Researcher: The target is a D-isomer specific 2-hydroxyacid dehydrogenase catalytic domain-containing protein, possibly just one domain of it. Its site spans several strands, a helix and nearby loops.

Target sequence: MTVSTELKDYVLDLYHPDALDLIQNIPGIQAILPGDPRMGTWHSDADGLMVRSDSRLTERDFAKAQRLRVVVKQDVGVDNIDLNAAKKRSITVHNTPLSTGH

Starting minibinder: QNRDLKEIKIILLSIIQFLAELLKPEFGFSEKQKKRIEKKAEEAKEKVKKDGASKEEAIKILQEFVNFLMELIASQ

Backbone model:
């Protein structure tokens, strides 16, 4: 019995090209990358988001999200993410700083 | 070159954490299994962080972690 449903990961900010290649080759994950025409539909079907500092995630974003369960942020701080709104909706936010020892 | 490796390692850490958090609640895993997923994720991240790990070694670490997750899911 195979798992037929892919989990969708939207990458909202630009990452290193080799990292994008890795994300795209994970079994069971469909990665939607910057520049993809589907980028505007992430509220409908994203299971996860990968963000850096250029994107903002507001209470309205979390309220509109239909399937979102995890956000991973690659940068210092989480000021661009409404953590209370995520928590209210059982959405996990995890911070992975890029180059500093936070 | 060295900067590229550092960036690739950091995104691999993000992917490992992303997969662990996304999959932990999904398949009826017991608390013991969830803790095992967390432990395996931390071990993989530490291996990726090690000085001297090449890009190819870091990718293999990710693949092994993904394989662990897929086997655990299949055992449900």
């Amino acid at each position: 019995m195979t798992v037929s449903t892919e989990l969708k990961d939207y990458v909202l900010d630009l990452y290193h090209p080799d990292a994008l290649d890795l994300i795209q080759n994970i079994p069971g994950i469909q990665a939607i990358l910057p520049g993809d025409p589907r980028m505007g539909t992430w509220h409908s079907d994203a299971d996860g988001l990968m963000v850096r500092s250029d994107s903002r995630l507001t209470e309205r974003d979390f309220a509109k999200a239909q399937r979102l369960r995890v956000v991973v942020k690659q940068d210092v701080g989480v000021d661009n993410i409404d953590l209370n709104a995520a928590k209210k909706r059982s959405i996990t936010v995890h911070n992975t700083p890029l180059s500093t020892g936070h | 070159q060295n900067r590229d490796l550092k960036e690739i390692k950091i995104i691999l850490l993000s992917i490992i954490q992303f997969l662990a958090e996304l999959l932990k609640p999904e398949f009826g895993f017991s608390e013991k299994q969830k803790k095992r997923i967390e432990k395996k994720a931390e071990e993989a991240k530490e291996k990726v962080k090690k000085d001297g790990a090449s890009k190819e070694e870091a990718i293999k670490i990710l693949q092994e972690f993904v394989n662990f997750l897929m086997e655990l899911i299949a055992s449900q």

Modeller: All the structures are predictions, and every change in binding is calculated from them rather than measured. Each mutant is compared with the template, the best design so far.

Researcher: Take I8R/E26F, in the binder's first helix. Ile8 rests on target His16, and Glu26 forms a salt bridge with target Arg69. What happens?

Modeller: The mutant underperforms in silico, with no reliable placement on the target. Losing the charge pair may matter, but either edit could be responsible.

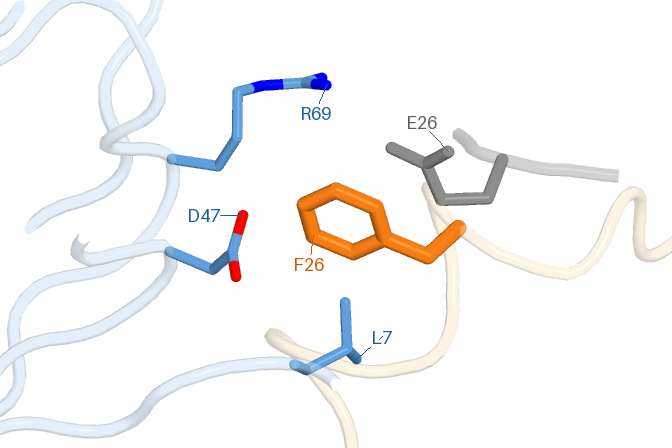
E26F near target Leu7, Asp47 and Arg69, with the old side chain gray, the new one orange and target residues blue. Throughout, dashed lines are the polar contacts of just the one model drawn; the text follows the consensus of the predictions, so the two can differ.

Researcher: And L22W/I59F? Binder Leu22 touches target Leu7, Asp47 and Val70, while Ile59, in the third helix, meets the target's own Leu22.

Modeller: The calculation disfavors it, and the binding arrangement is uncertain. Tryptophan may be too bulky, though its effect is not isolated.

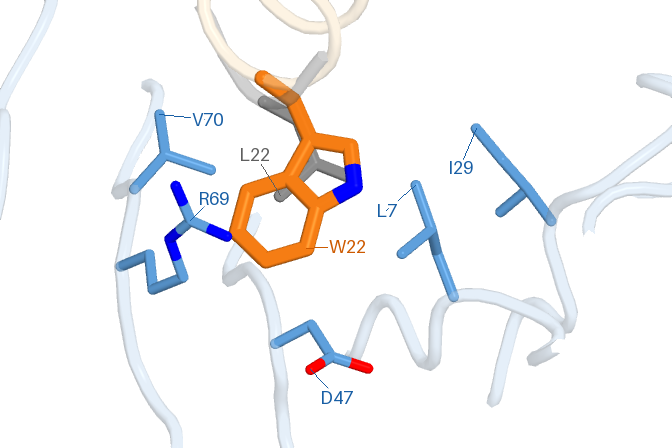
L22W beside target Leu7, Ile29, Asp47, Arg69 and Val70.

Researcher: What about I15F, where the first helix lies against target Ile23?

Modeller: The score is essentially unchanged, so the template stays. Phenylalanine keeps that contact and reaches target Ile26 and Met50. This nonpolar patch seems to accept a ring without rewarding it.

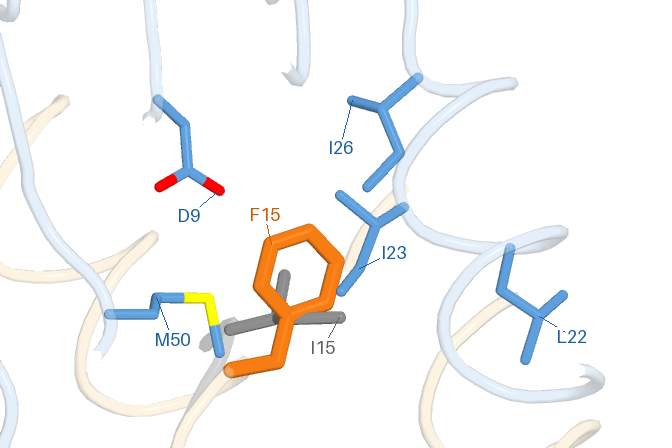
I15F with target Ile23, Ile26 and Met50.

Researcher: I59K puts a charge where isoleucine meets target Leu22. How does it fare?

Modeller: The predicted effect is neutral, and the edit is dropped. Lysine touches the same leucine, perhaps using its hydrocarbon stem in place of isoleucine's.

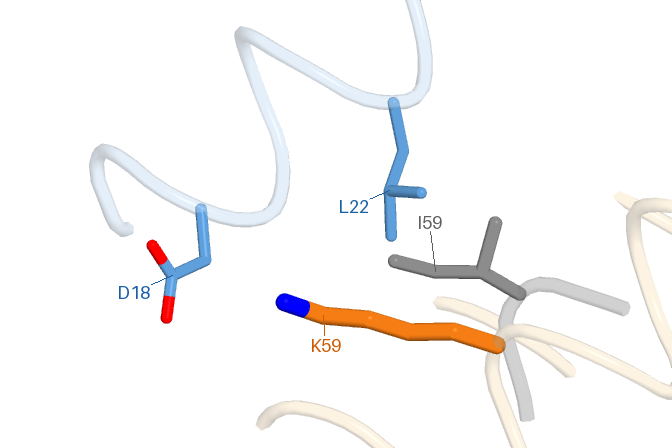
I59K near target Asp18 and Leu22.

Researcher: And E7Q/L12F? In the first helix, Glu7 grazes target His16, and Leu12 grazes target Leu22.

Modeller: It ties with the template in silico and is not kept. Gln7 brushes target Gln74. Phe12 settles on target Ala19 as binder Ile11 leaves it, so one contact may simply replace another.

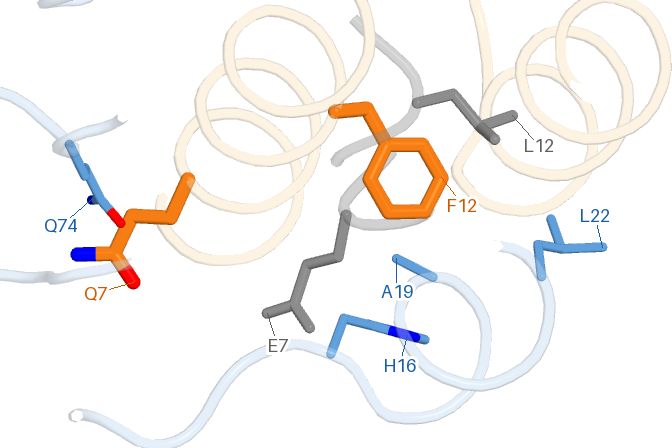
L12F and E7Q with target His16, Ala19, Leu22 and Gln74.

Researcher: What of I8L/F18I? Ile8 contacts target His16, and Phe18, further along that helix, lies on target strand residues Asp9, Gly48, Val70 and Val72.

Modeller: The modelled interface improves greatly, and this becomes the template. Leu8 still meets His16, while Ile18 trades Val70 for target Leu49 and Met50. Binder Lys6, Ile15 and Gln17 gain target Leu98, Met50 and Val72 respectively, though binder Leu22 leaves Leu7. A smaller residue at 18 may let the helix seat more closely, but neither edit can claim the credit alone.

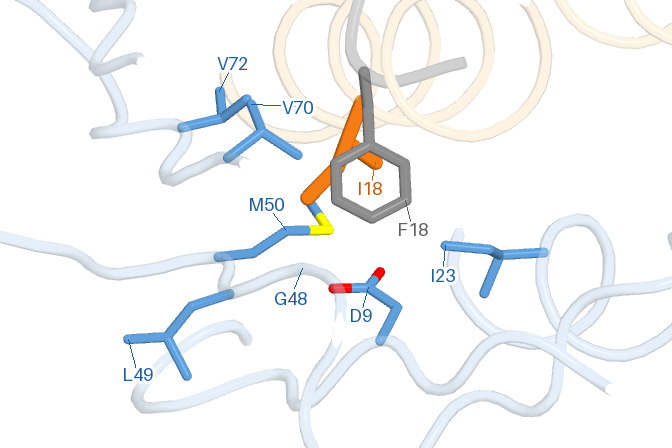
F18I among target Asp9, Gly48, Leu49, Met50, Val70 and Val72.

Researcher: How about E21R? Glu21, in the first helix, sits against target Val70 and His94.

Modeller: It is inferior by the score. Arginine keeps both contacts and hydrogen bonds to His94, but binder Leu22 loses a backbone hydrogen bond to target Arg69, and Ile18 leaves target Leu49. The longer, positive side chain may unsettle its neighbors.

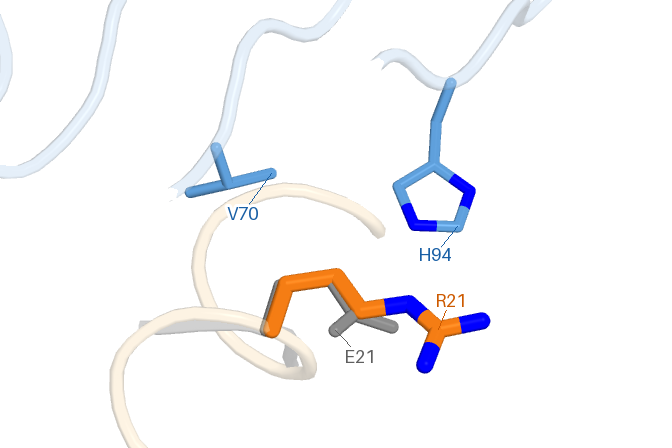
E21R against target Val70 and His94.

Researcher: And F27T/K49Y? Phe27, in a binder loop, skims target Met1, and Lys49, in the second helix, rests on target Leu98.

Modeller: The predicted effect is negative. Thr27 has no stable partner, and Tyr49 only brushes target Pro97, Leu98 and Ser99. Binder Lys6 also leaves Leu98, and Ile18 loses some strand contacts. A looser hold on the Leu98 loop is one possible cause.

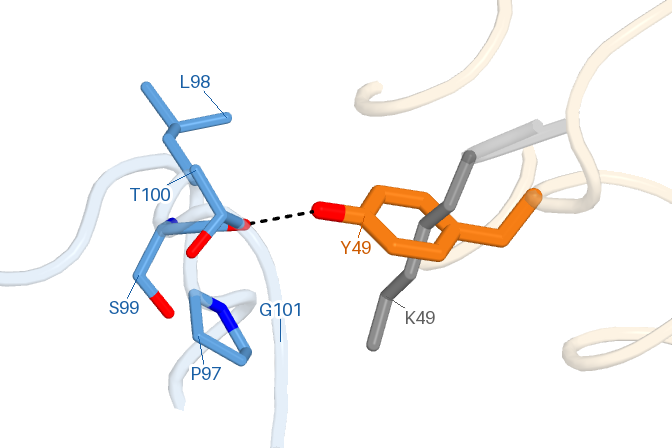
K49Y by target Pro97, Leu98 and Ser99.

Researcher: What does I18Q do? Ile18 touches target Asp9, Gly48, Leu49, Met50 and Val72.

Modeller: The modelled interface deteriorates. Glutamine hydrogen bonds to Asp9 and the Leu49 backbone, while binder Ile15 loses Met50. Those bonds probably fail to repay the cost of taking an amide out of water.

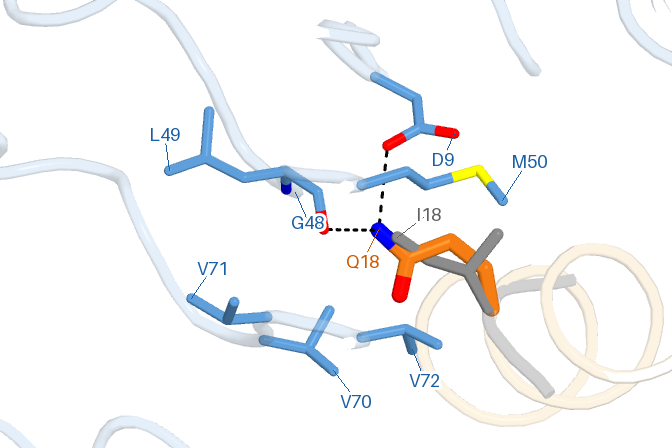
I18Q with target Asp9, Leu49, Met50 and Val72.

Researcher: Consider L22V/Q63E. Binder Leu22 now touches target Ile29, Asp47 and Val70, with its backbone bond to Arg69. Gln63, in the third helix, meets target Leu22.

Modeller: The calculation strongly disfavors it. Val22 rests only on target Leu7, Glu63 has no lasting contact, and contacts shift along the first helix. Valine may be too short to fill leucine's place, although the new charge at 63 could contribute.

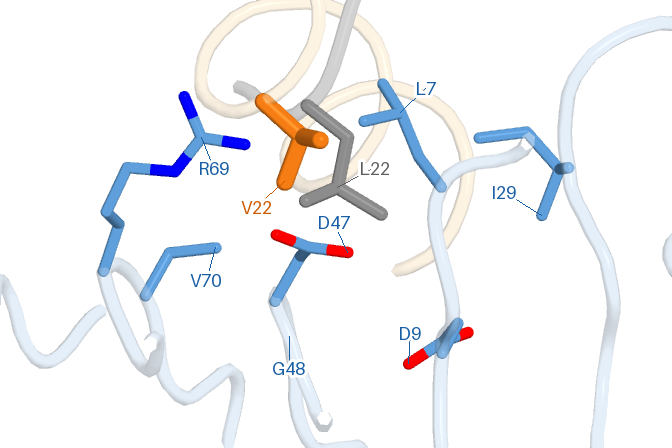
L22V near target Leu7, Ile29, Asp47, Arg69 and Val70.

Researcher: And I10G/Q17E, both in the first helix? Ile10 contacts target Gln74 and Leu98, and Gln17 contacts target Val72 and His94.

Modeller: The score stays about level, so the template stands. Gly10 barely reaches the target, while Glu17 keeps glutamine's partners, adds target Thr96 and hydrogen bonds to His94. A loss and a gain may cancel.

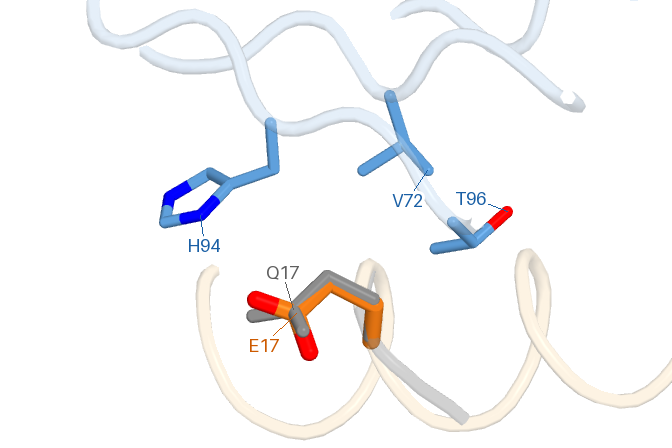
Q17E with target Val72, His94 and Thr96.

Researcher: What about Q17N/K49Q, starting from Gln17 on target Val72 and His94, and Lys49 on target Leu98?

Modeller: This mutant underperforms in silico. Asn17 keeps both partners, and Gln49 hydrogen bonds to the backbone of target Pro97. However, binder Ser14 loses its hydrogen bond to target Thr96, and Lys6 and Ile18 each lose packing. Either edit might cause that loosening.

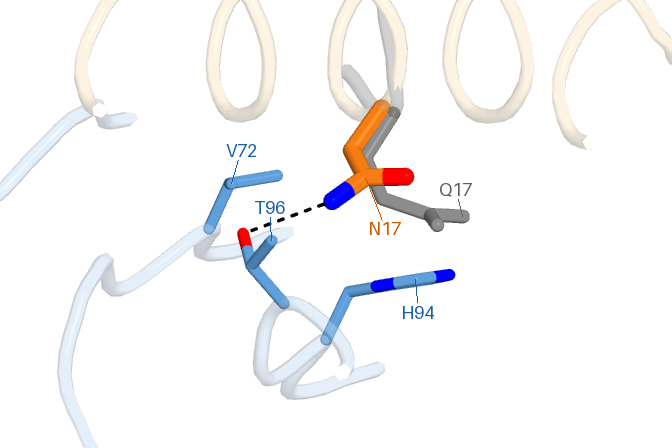
Q17N beside target Val72, His94 and Thr96.

Researcher: And D4Y/L22K? Asp4, early in the first helix, touches target His16, and binder Leu22 sits among target Ile29, Asp47 and Val70.

Modeller: It is far inferior by the score, and no dependable complex emerges. Burying lysine in a largely nonpolar spot is plausibly costly, but the tyrosine may share the blame.

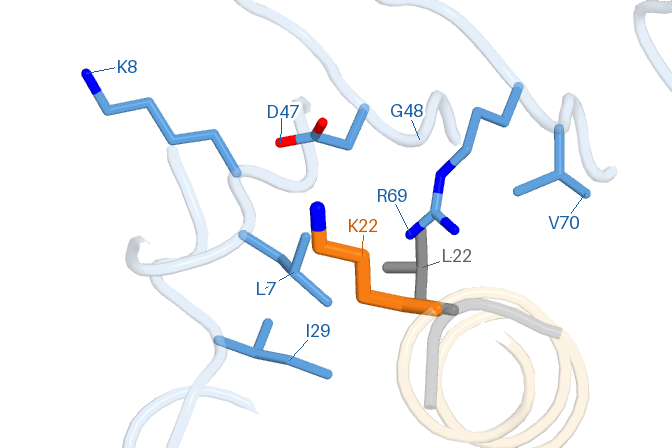
L22K laid onto the template's pose, near target Leu7, Ile29, Asp47 and Val70.

Researcher: How does I18Y fare, replacing the isoleucine on target Asp9, Gly48, Leu49, Met50 and Val72?

Modeller: The calculation disfavors it. Tyrosine keeps those partners, adds target Val70, and hydrogen bonds to Asp9 and the Gly48 and Leu49 backbones. Binder Ile10 and Ile11 gain contacts, but Leu13 and Gln17 lose some. As may be true of phenylalanine, the ring could alter how the helix sits.

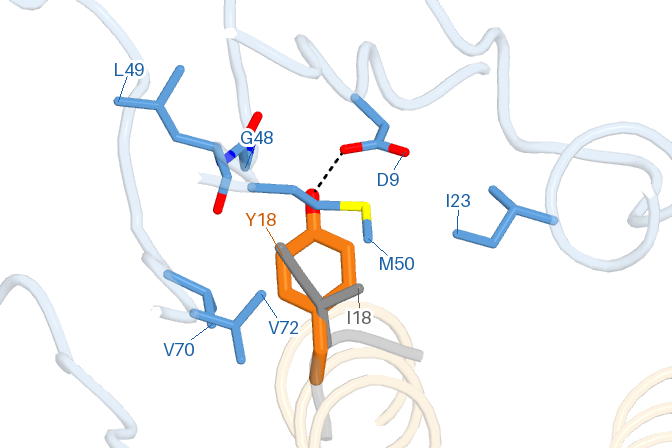
I18Y among target Asp9, Gly48, Leu49, Met50, Val70 and Val72.

Researcher: What about I11S? Ile11, in the first helix, lies against target loop residues Tyr15 and His16.

Modeller: It outperforms the template in silico by a wide margin and replaces it. Serine keeps Tyr15 and hydrogen bonds to the His16 backbone, although binder Ile18 loses target Asp9 and Leu49. A small hydroxyl side chain likely suits this loop because it satisfies a backbone group that isoleucine cannot.

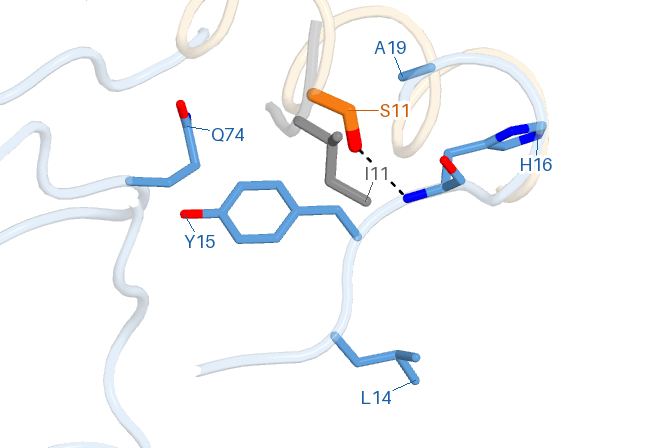
I11S beside target Tyr15 and His16.

Researcher: And P25E/K45M? Pro25, late in the first helix, grazes target Arg69, while Lys45, in the second, has no consistent partner.

Modeller: The predicted effect is positive, and both edits are kept. Glu25 still only grazes Arg69, and Met45 brushes target Gln74 and Thr96. Binder Ile10, Leu13 and Ser14 gain target Arg52, Gln74 and Met50 respectively, while some contacts with target Ala19 and Thr96 go. These shifts do not clearly explain the gain.

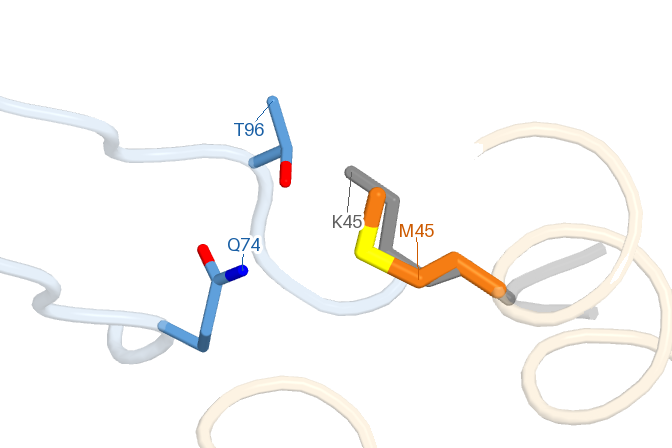
K45M near target Gln74 and Thr96.

Researcher: Which design is best overall?

Modeller: The one carrying I8L/I11S/F18I/P25E/K45M, which is far superior to the start by the score and has a confidently predicted interface.

Its sequence: QNRDLKELKISLLSIIQILAELLKEEFGFSEKQKKRIEKKAEEAMEKVKKDGASKEEAIKILQEFVNFLMELIASQ

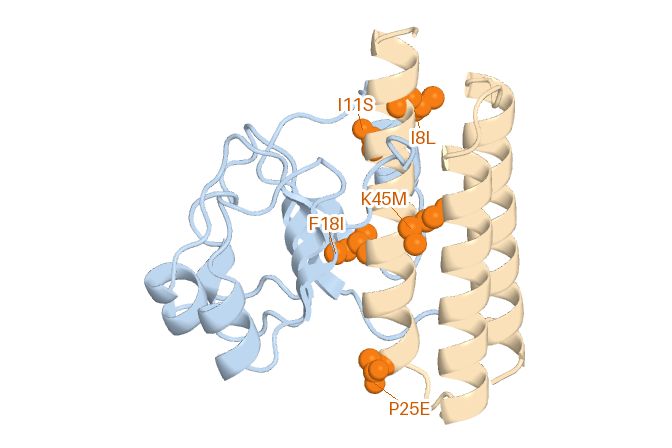
The whole final complex, with the target pale blue, the binder pale orange and side chains that differ from the start as orange spheres.

Researcher: So what does this target want from a binder?

Modeller: The predictions favor a first helix with well-fitted aliphatic side chains: Ile18 on target Gly48, Met50 and Val72, and Leu22 among target Leu7, Ile29 and Val70. Position 15 accepts isoleucine or phenylalanine. At 11 they favor a small polar residue, serine, bonded to the target's His16 backbone.

Around that core, binder Gln17 and Glu21 hydrogen bond to target His94, and Glu7, Glu26 and Lys55 pair with target Arg52, Arg69 and Asp18 respectively. Binder Lys49 holds the target's Leu98 loop, and the third helix covers target Leu22 and Ile26.

The predictions argue against glutamine or tyrosine at binder position 18 and arginine at 21. Every mutant replacing binder Leu22 or Lys49 is also disfavored, though each carries another edit. Extra contacts or hydrogen bonds at one position do not ensure better predicted binding, and seem to matter less than how the whole helix fits.